# Substitutions in a minibinder against a bacterial predicted transcriptional regulator

The target is a predicted transcriptional regulator from bacteria, or possibly one domain of it.

Target sequence: MNDELAQVFGYESAEDYKRSMAEREELHTKSEKLYGKQPNEWPTITINWDYRPESQRYCFDGLSKSEFDEFYPNGLVLGHMPLKEFDRYLCHFSRRDGDELWKVGSQSKLAKMIVYLSEGKPITPPVIKPVENSEVIFQGGHHRYAVAKAIGLGEIPIYAYRESVDELNRFMNIRWA

Starting binder: MTADEEAEEMREILIFKAEDSDIDDEQLKLRMAIVFRYWKKKYGNDPEQVKKLLEVLEEIKNQ

Predicted structure:
Amino acid sequence: MNDELAQVFGYESAEDYKRSMAEREELHTKSEKLYGKQPNEWPTITINWDYRPESQRYCFDGLSKSEFDEFYPNGLVLGHMPLKEFDRYLCHFSRRDGDELWKVGSQSKLAKMIVYLSEGKPITPPVIKPVENSEVIFQGGHHRYAVAKAIGLGEIPIYAYRESVDELNRFMNIRWA
Amino acid sequence: MTADEEAEEMREILIFKAEDSDIDDEQLKLRMAIVFRYWKKKYGNDPEQVKKLLEVLEEIKNQ
């Protein structure tokens, strides 16, 4: 691994990549005991949402700043909505109803997300886009949303593309920032 | 680092991101396009190296 190759994958340097891989391995190890556990068995979580514009690139697999500016020149628009109301608009690909918490998506990613958030680390809001039948799909953030829902968060922050705002407003009551 | 070593490391990282990342197919395609642009800039005059990367990207796409 060299700096140039690391930067192709959104890391600042080879050293940043190496550190990130070590952190991921530690997170994986800590998370193994959480598989299948209900929220009352989780460590305490208070989600530290990161709304800074410079952090938006982390919604997209850690794009470099120049790549994010190239592909998303209008950025993402922050909105807020009561979580229970928002949840009704999720298409089935993005839903986790009833006892589906550990049955949908990746158990490994969910467990790692629980540990990550329990350590108070910052995280970007989930990204949505509209789909057919007045529903939305996650483009990223399935597991951070699953944790937010499971711990009973009252209000959910969301990102949307600027181009989607008018369509979303036709069927959702989002409070845009 | 040789081109062959770089290609194998990129393959491993792309497989890891496709399996472990919380991204959809559109975002994966974007990452693959960025990787291809880098490779073409660095090795675009070597048909075997371009062929190697295209095989890796096709493997990831067909998962």

All structures and changes in binding described here are computed predictions rather than measurements.

## Round 1: F16M/I23N/R31Q

In the starting binder, F16 in helix 1 rests on target M21 and R24, and loop residue I23 on target D61. R31 in helix 2 touches target F9, hydrogen-bonds to the V8 and D61 backbones, and forms salt bridges with D61 and E67. Is F16M/I23N/R31Q deleterious to binding?

No, it is predicted to be advantageous, and it becomes the current lead. M16 keeps the same partners, N23 hydrogen-bonds to the target's C59 backbone, and Q31 only grazes target F9 and L63. Binder E19 also gains a salt bridge with target R24. The new polar contacts may offset those lost, though no single substitution can take the credit.

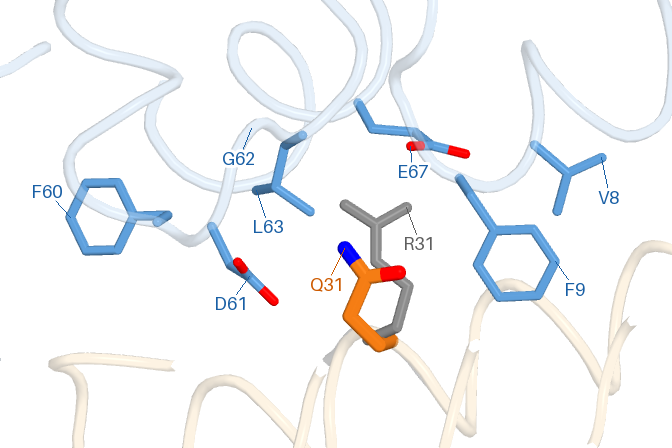
R31Q near target V8, F9, D61 and E67, with the old side chain gray, the new one orange and target residues blue. The close-ups each come from a single predicted structure, whose polar contacts are dashed; the description keeps to bonds found in a majority of the models.

## Round 2: M16L/D22L/L30K

Binder M16 touches target M21 and R24, while L30 in helix 2 lies against target L63, F71 and Y72. The binder's loop residue D22 hydrogen-bonds to target G141, H142 and H143 and pairs with R144. Is the M16L/D22L/L30K variant a weaker or stronger partner?

Much weaker, the prediction suggests, and it cannot be placed reliably on the target. Leucine lacks aspartate's polar group, and lysine brings charge to a hydrophobic patch, so either could be responsible.

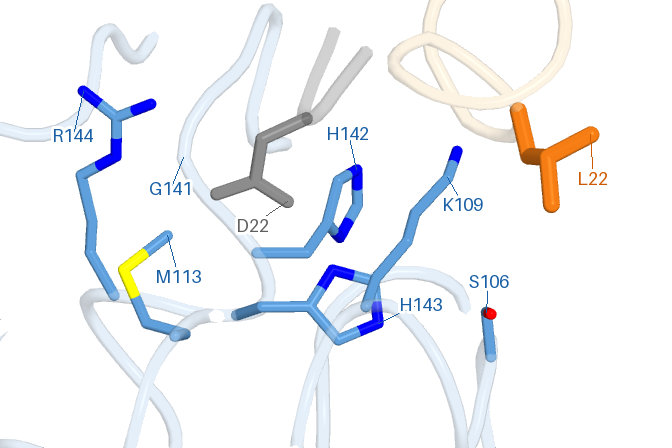
D22L overlaid on the earlier design's pose, beside target G141, H142, H143 and R144.

## Round 3: I13F/I34H

Binder I13 in helix 1 contacts target F9 and Y17, and I34 in helix 2 contacts target E67 and F71. Gain, loss or no change from I13F/I34H?

A predicted loss. H34 hydrogen-bonds to target E67 and the V8 backbone but leaves F71. F13 misses target Y17, and binder L14 and K17 stop packing against target F9. The new hydrogen bonds apparently do not repay the lost aromatic contacts.

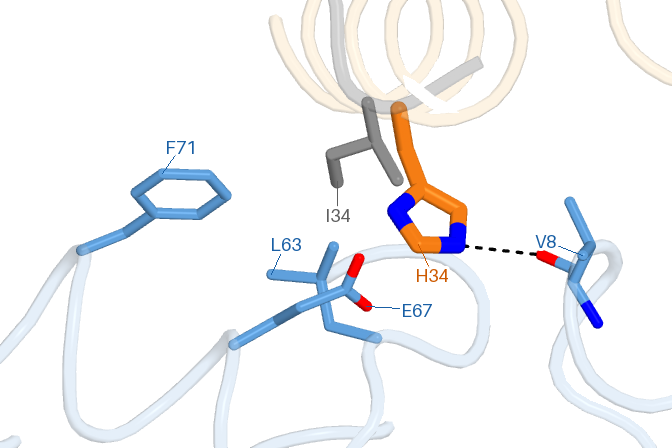
I34H among target V8, L63, E67 and F71.

## Round 4: K17V/D22N/R37N

Binder K17 in helix 1 hydrogen-bonds to the backbones of target F9 and D61. D22 holds the target's G141–R144 segment, and R37 in helix 2 pairs with target E70. Does K17V/D22N/R37N make the association less stable?

Yes, it is predicted to be far less stable, with no dependable bound arrangement. Each substitution removes a charged group that was engaging the target, so the blame may be shared.

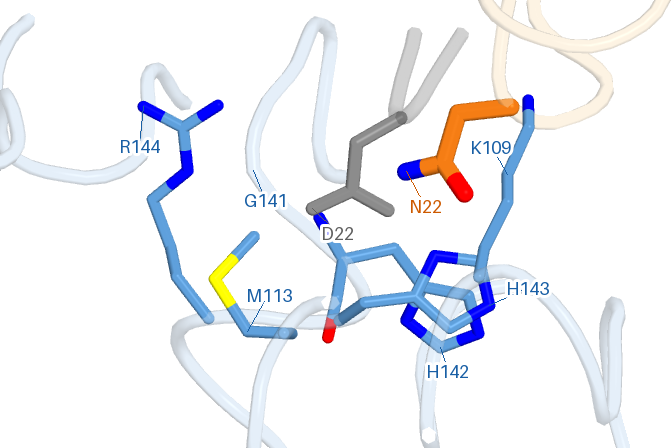
D22N with target K109 and G141 through R144.

## Round 5: S21D/V35L

The backbone of binder loop residue S21 hydrogen-bonds to target K109, and V35 in helix 2 touches target F9. Does S21D/V35L strengthen binding?

No, modelled binding gets weaker. L35 reaches target V8 as well as F9, but D21 only brushes target K109. Binder D22 gains a salt bridge to that lysine while letting go of target G141, which suggests that the added acid unsettles the loop.

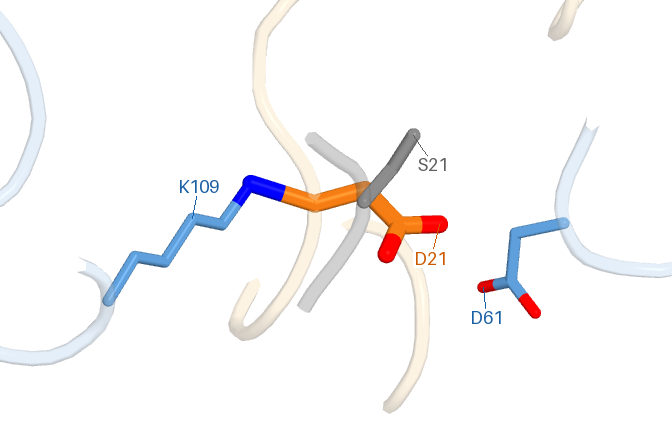
S21D beside target D61 and K109.

## Round 6: I13V

Binder I13 sits against the rings of target F9 and Y17. Would I13V hurt how this binder sticks to the target?

No, no real effect is predicted. Valine reaches both rings, so a slightly smaller branched hydrophobic residue seems sufficient. The current lead keeps I13.

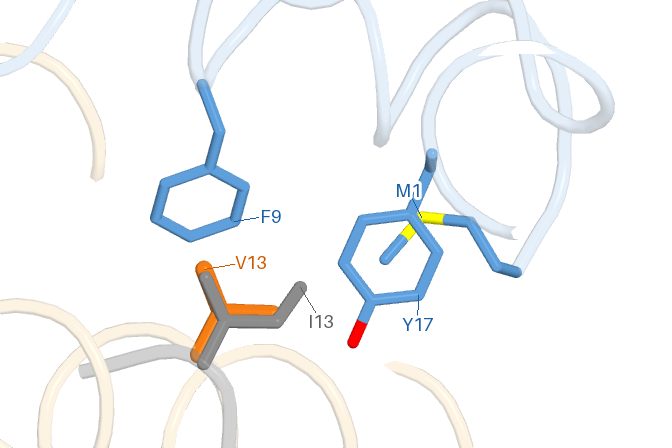
I13V with target M1, F9 and Y17.

## Round 7: D22P

Binder D22 hydrogen-bonds to the target backbone from G141 to H143 and to the H143 side chain, and pairs with R144. Is D22P deleterious to binding?

Yes, it is predicted to be deleterious. P22 touches target S106 instead, and the salt bridge from binder E19 to target R24 disappears. Proline has neither a carboxylate nor a backbone NH, which probably explains why it cannot maintain aspartate's network.

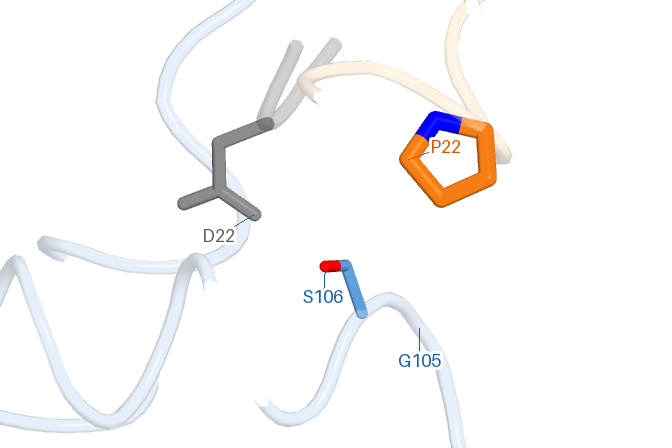
D22P near target G105 and S106, with the old binder overlaid on the new pose.

## Round 8: A18E/N23D

Binder A18 in helix 1 scarcely reaches target K109, and N23 hydrogen-bonds to the target's C59 backbone. Is the A18E/N23D variant a weaker or stronger partner?

Far weaker, it appears from the prediction, which finds no convincing placement. Aspartate cannot donate a side-chain hydrogen bond as asparagine does, and nearby target D61 may repel it. A18E could also contribute.

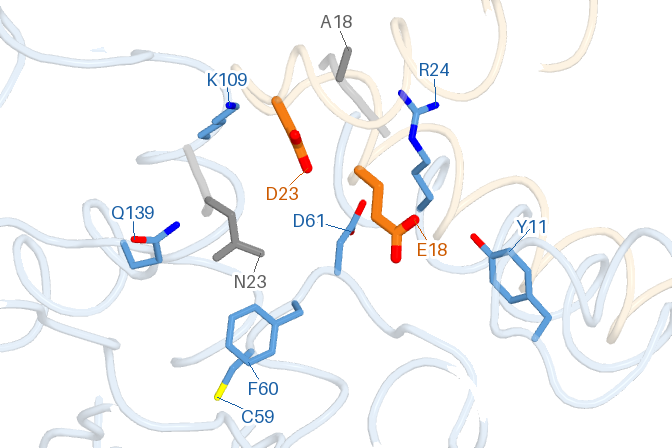
N23D and A18E overlaid on the earlier design's pose, near target C59, D61 and K109.

## Round 9: M10L/D22M/Q27W

Binder M10 in helix 1 lies on target L5 and F9, D22 engages target G141–R144, and Q27 in helix 2 touches target F60. Gain, loss or no change from M10L/D22M/Q27W?

A large predicted loss, leaving the binder's position uncertain. Methionine cannot reproduce the polar bonds of the D22 side chain, and tryptophan may be too bulky beside target F60, but these effects cannot be separated.

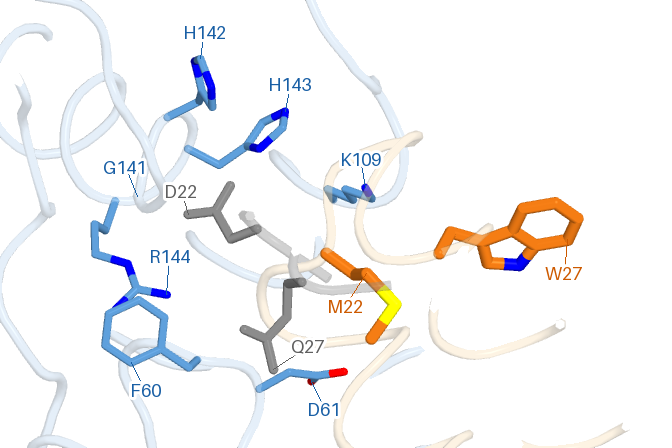
D22M and Q27W overlaid on the earlier design's pose, with target F60, D61 and G141 through R144.

## Round 10: D20F

Binder D20, at the end of helix 1, forms a salt bridge with target R24. Does D20F make the association less stable?

Yes, the computed association is much less stable, and no trustworthy complex emerges. Phenylalanine removes the charge pairing and puts a large nonpolar ring beside basic target residues, a site that probably prefers an acid.

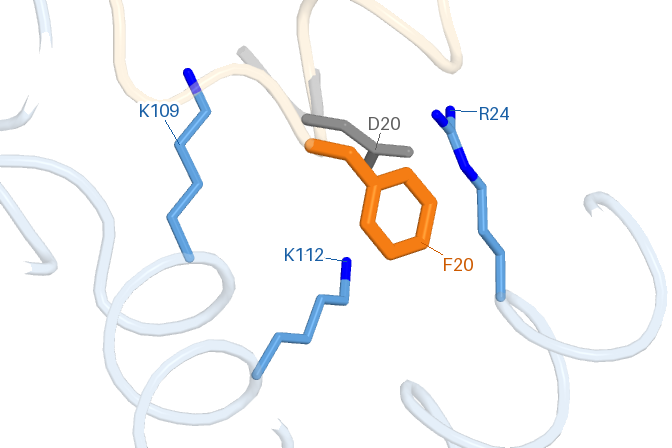
D20F near target R24, K109 and K112.

## Round 11: R37P

Binder R37 extends from helix 2 to pair with target E70. Does R37P strengthen binding?

No, predicted binding gets far weaker, with no well-defined way of docking. Besides removing the salt bridge, proline interrupts a helix's backbone hydrogen bonding, so the damage may extend to the binder's fold.

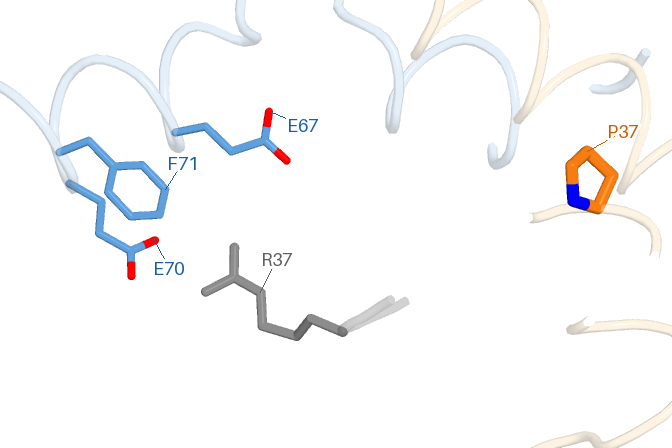
R37P overlaid on the earlier design's pose, beside target E67, E70 and F71.

## Round 12: N23D/D24K/R37A

Binder N23 bonds to the target's C59 backbone, its loop neighbor D24 hydrogen-bonds to target Q139, and R37 pairs with target E70. Would N23D/D24K/R37A hurt how this binder sticks?

Yes, it is predicted to hurt badly, and the new contacts cannot be assigned with confidence. Every substitution changes the charge of a residue making a polar contact. N23D was also part of the loss in round 8, which makes it a suspect without isolating it.

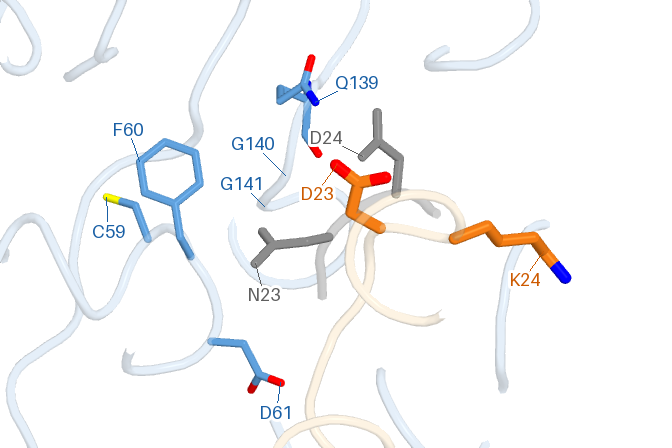
N23D and D24K overlaid on the earlier design's pose, near target C59, D61 and Q139.

## Round 13: N23Y/Q31R

Binder N23 holds the target's C59 backbone, while Q31 makes only glancing contact with target F9 and L63. Is N23Y/Q31R deleterious to binding?

No, it is predicted to be neutral, so the round 1 design remains the current lead. Y23 merely skims target D61, but the restored R31 touches target F9, bonds to the V8 backbone and pairs with E67. Gains in the helix may balance losses in the loop.

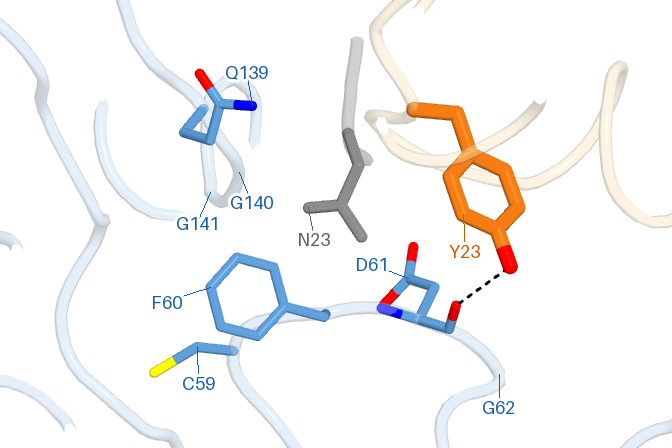
N23Y with target C59, F60, D61 and Q139.

## Round 14: Q27T

Binder Q27, early in helix 2, leans on target F60. Is the Q27T variant a weaker or stronger partner?

Stronger, according to the prediction, and Q27T joins the current lead. T27 touches target F60 and D61 and hydrogen-bonds to Q139. Binder N23 adds a hydrogen bond to target D61, and I34 reaches target L63. The shorter side chain may let the helix and loop settle closer to the target.

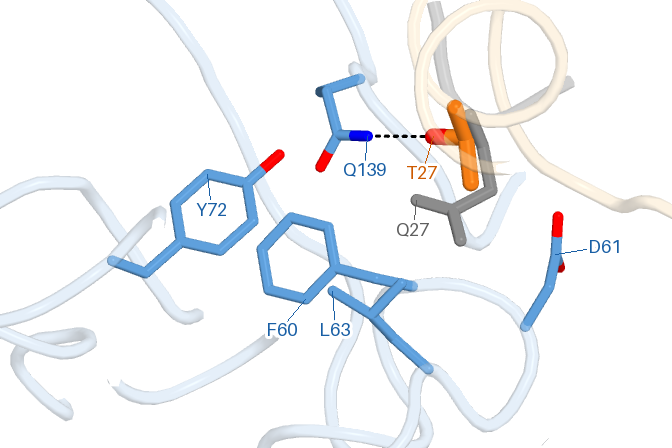
Q27T among target F60, D61, L63 and Q139.

## Round 15: M1S/E19Q/D22T

The binder's N-terminal M1 touches the target's own M1, E19 in helix 1 pairs with target R24, and D22 engages target G141–R144. Gain, loss or no change from M1S/E19Q/D22T?

A large loss in predicted binding. S1 and Q19 make no consistent contact, and T22 only rests against target H142. Removing acids that face target R24 and R144 is a likely cause.

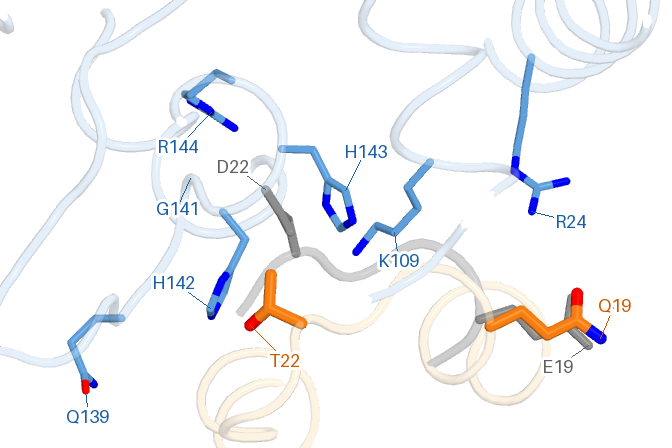
D22T and E19Q with target R24 and G141 through R144.

## Round 16: N23K

In the current lead, N23 hydrogen-bonds to target D61 and the C59 backbone. Does N23K make the association less stable?

Yes, it is expected to become far less stable. Although lysine might seem a natural partner for target D61, K23 finds no lasting contact, and binder S21 loses its bond to that aspartate. Tyrosine was tolerated here alongside Q31R, so charge may matter more than size.

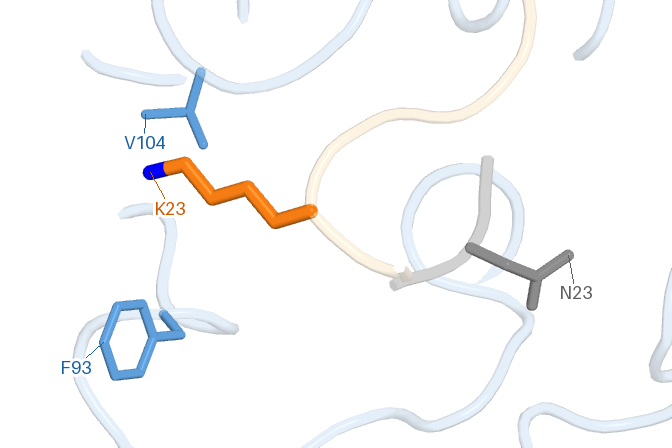
N23K near target F93 and V104, with the old binder overlaid on the new pose.

## Round 17: I13T

Binder I13 now nestles among target M1, F9 and Y17. Does I13T strengthen binding?

No, computed binding gets weaker. T13 keeps target F9 and hydrogen-bonds to Y17, but no longer packs against Y17 or M1. Because the similarly shaped valine was tolerated, the hydroxyl's polarity is the probable drawback.

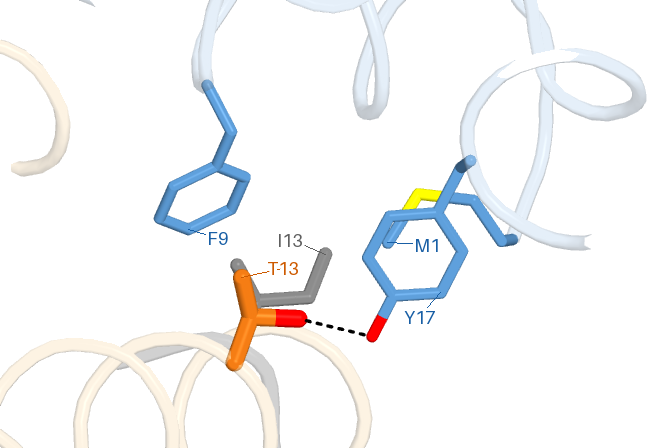
I13T with target M1, F9 and Y17.

## Round 18: E19D/D20N/Q31M

Binder E19 and D20 both form salt bridges with target R24, and Q31 touches target F9. Would E19D/D20N/Q31M hurt how this binder sticks?

Yes, it is predicted to hurt a great deal. D19 hardly meets target K109 and K112, N20 touches target R24 and hydrogen-bonds to K112, and M31 has no persistent partner. Shortening one acid and neutralizing the other leaves target R24 without these salt bridges, plausibly a major cost.

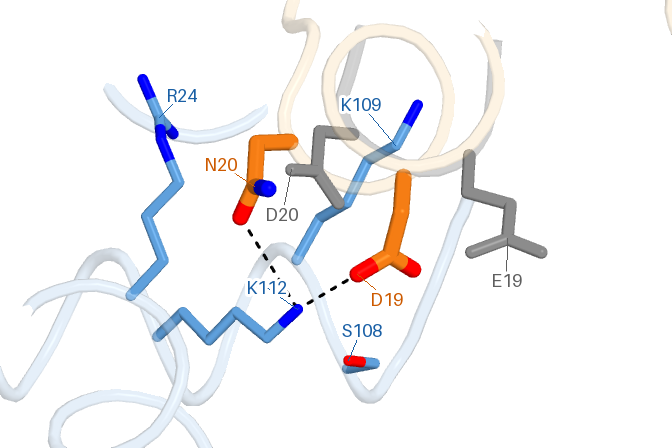
D20N and E19D beside target R24, K109 and K112.

## Round 19: M10I/D22E

Binder M10 covers target L5 and F9, while D22 hydrogen-bonds along target G141–H143 and pairs with R144. Is M10I/D22E deleterious to binding?

No, it is predicted to be advantageous, and both substitutions enter the current lead. I10 keeps the same partners. E22 retains hydrogen bonds to target G141 and H143, gives up H142 and R144, and bonds through its backbone to target D61. Binder Q31 gains a bond to the target's V8 backbone, and Y38 reaches target L5. Keeping the carboxylate may explain why glutamate is accepted, but the gain could come from either substitution.

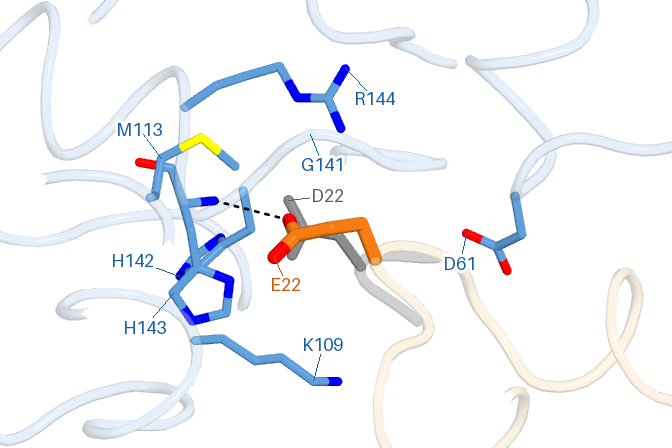
D22E with target D61 and G141 through R144.

## The resulting design

The best design carries M10I/F16M/D22E/I23N/Q27T/R31Q, from rounds 1, 14 and 19. It is predicted to bind far better than the starting binder, with a confidently modelled interface.

Final sequence: MTADEEAEEIREILIMKAEDSENDDETLKLQMAIVFRYWKKKYGNDPEQVKKLLEVLEEIKNQ

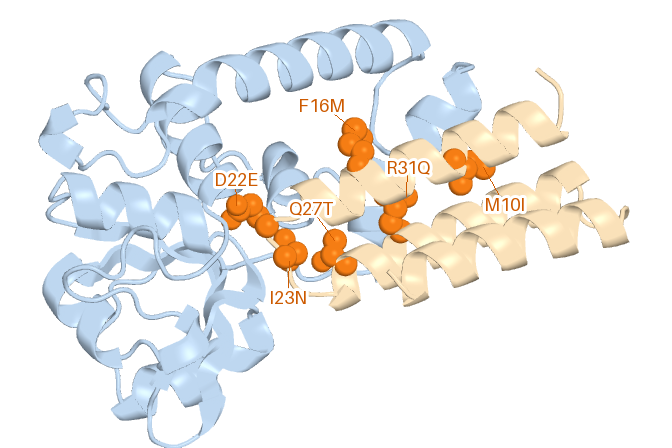
The whole final complex, with the target pale blue, the binder pale orange and side chains that differ from the start as orange spheres.

## What this target wants from a binder

The predictions favor an acidic stretch where helix 1 runs into the loop. Binder E19 and D20 pair with target R24, with the clearest evidence for D20. Position 22 suits aspartate or glutamate facing target G141–H143. Every variant without an acid there fared worse, although only proline was tried alone. Nearby, compact neutral polar residues are favored: asparagine at 23 against the target's C59 backbone, and threonine at 27 against target F60 and D61.

Along the helices, the predictions favor hydrophobic side chains. Binder I10, I13, L14 and V35 surround target F9, with valine also acceptable at 13, while L30 and I34 cover target L63 and F71. Position 31 appears to accept glutamine or arginine, and R37 complements target E67 and E70.

The predictions argue against a bulky nonpolar residue at binder position 20, lysine at 23, threonine at 13 and proline at 22 or 37. Less certainly, because other substitutions came with them, they also discourage aspartate at 21 or 23 and charged or polar residues at 30 and 34.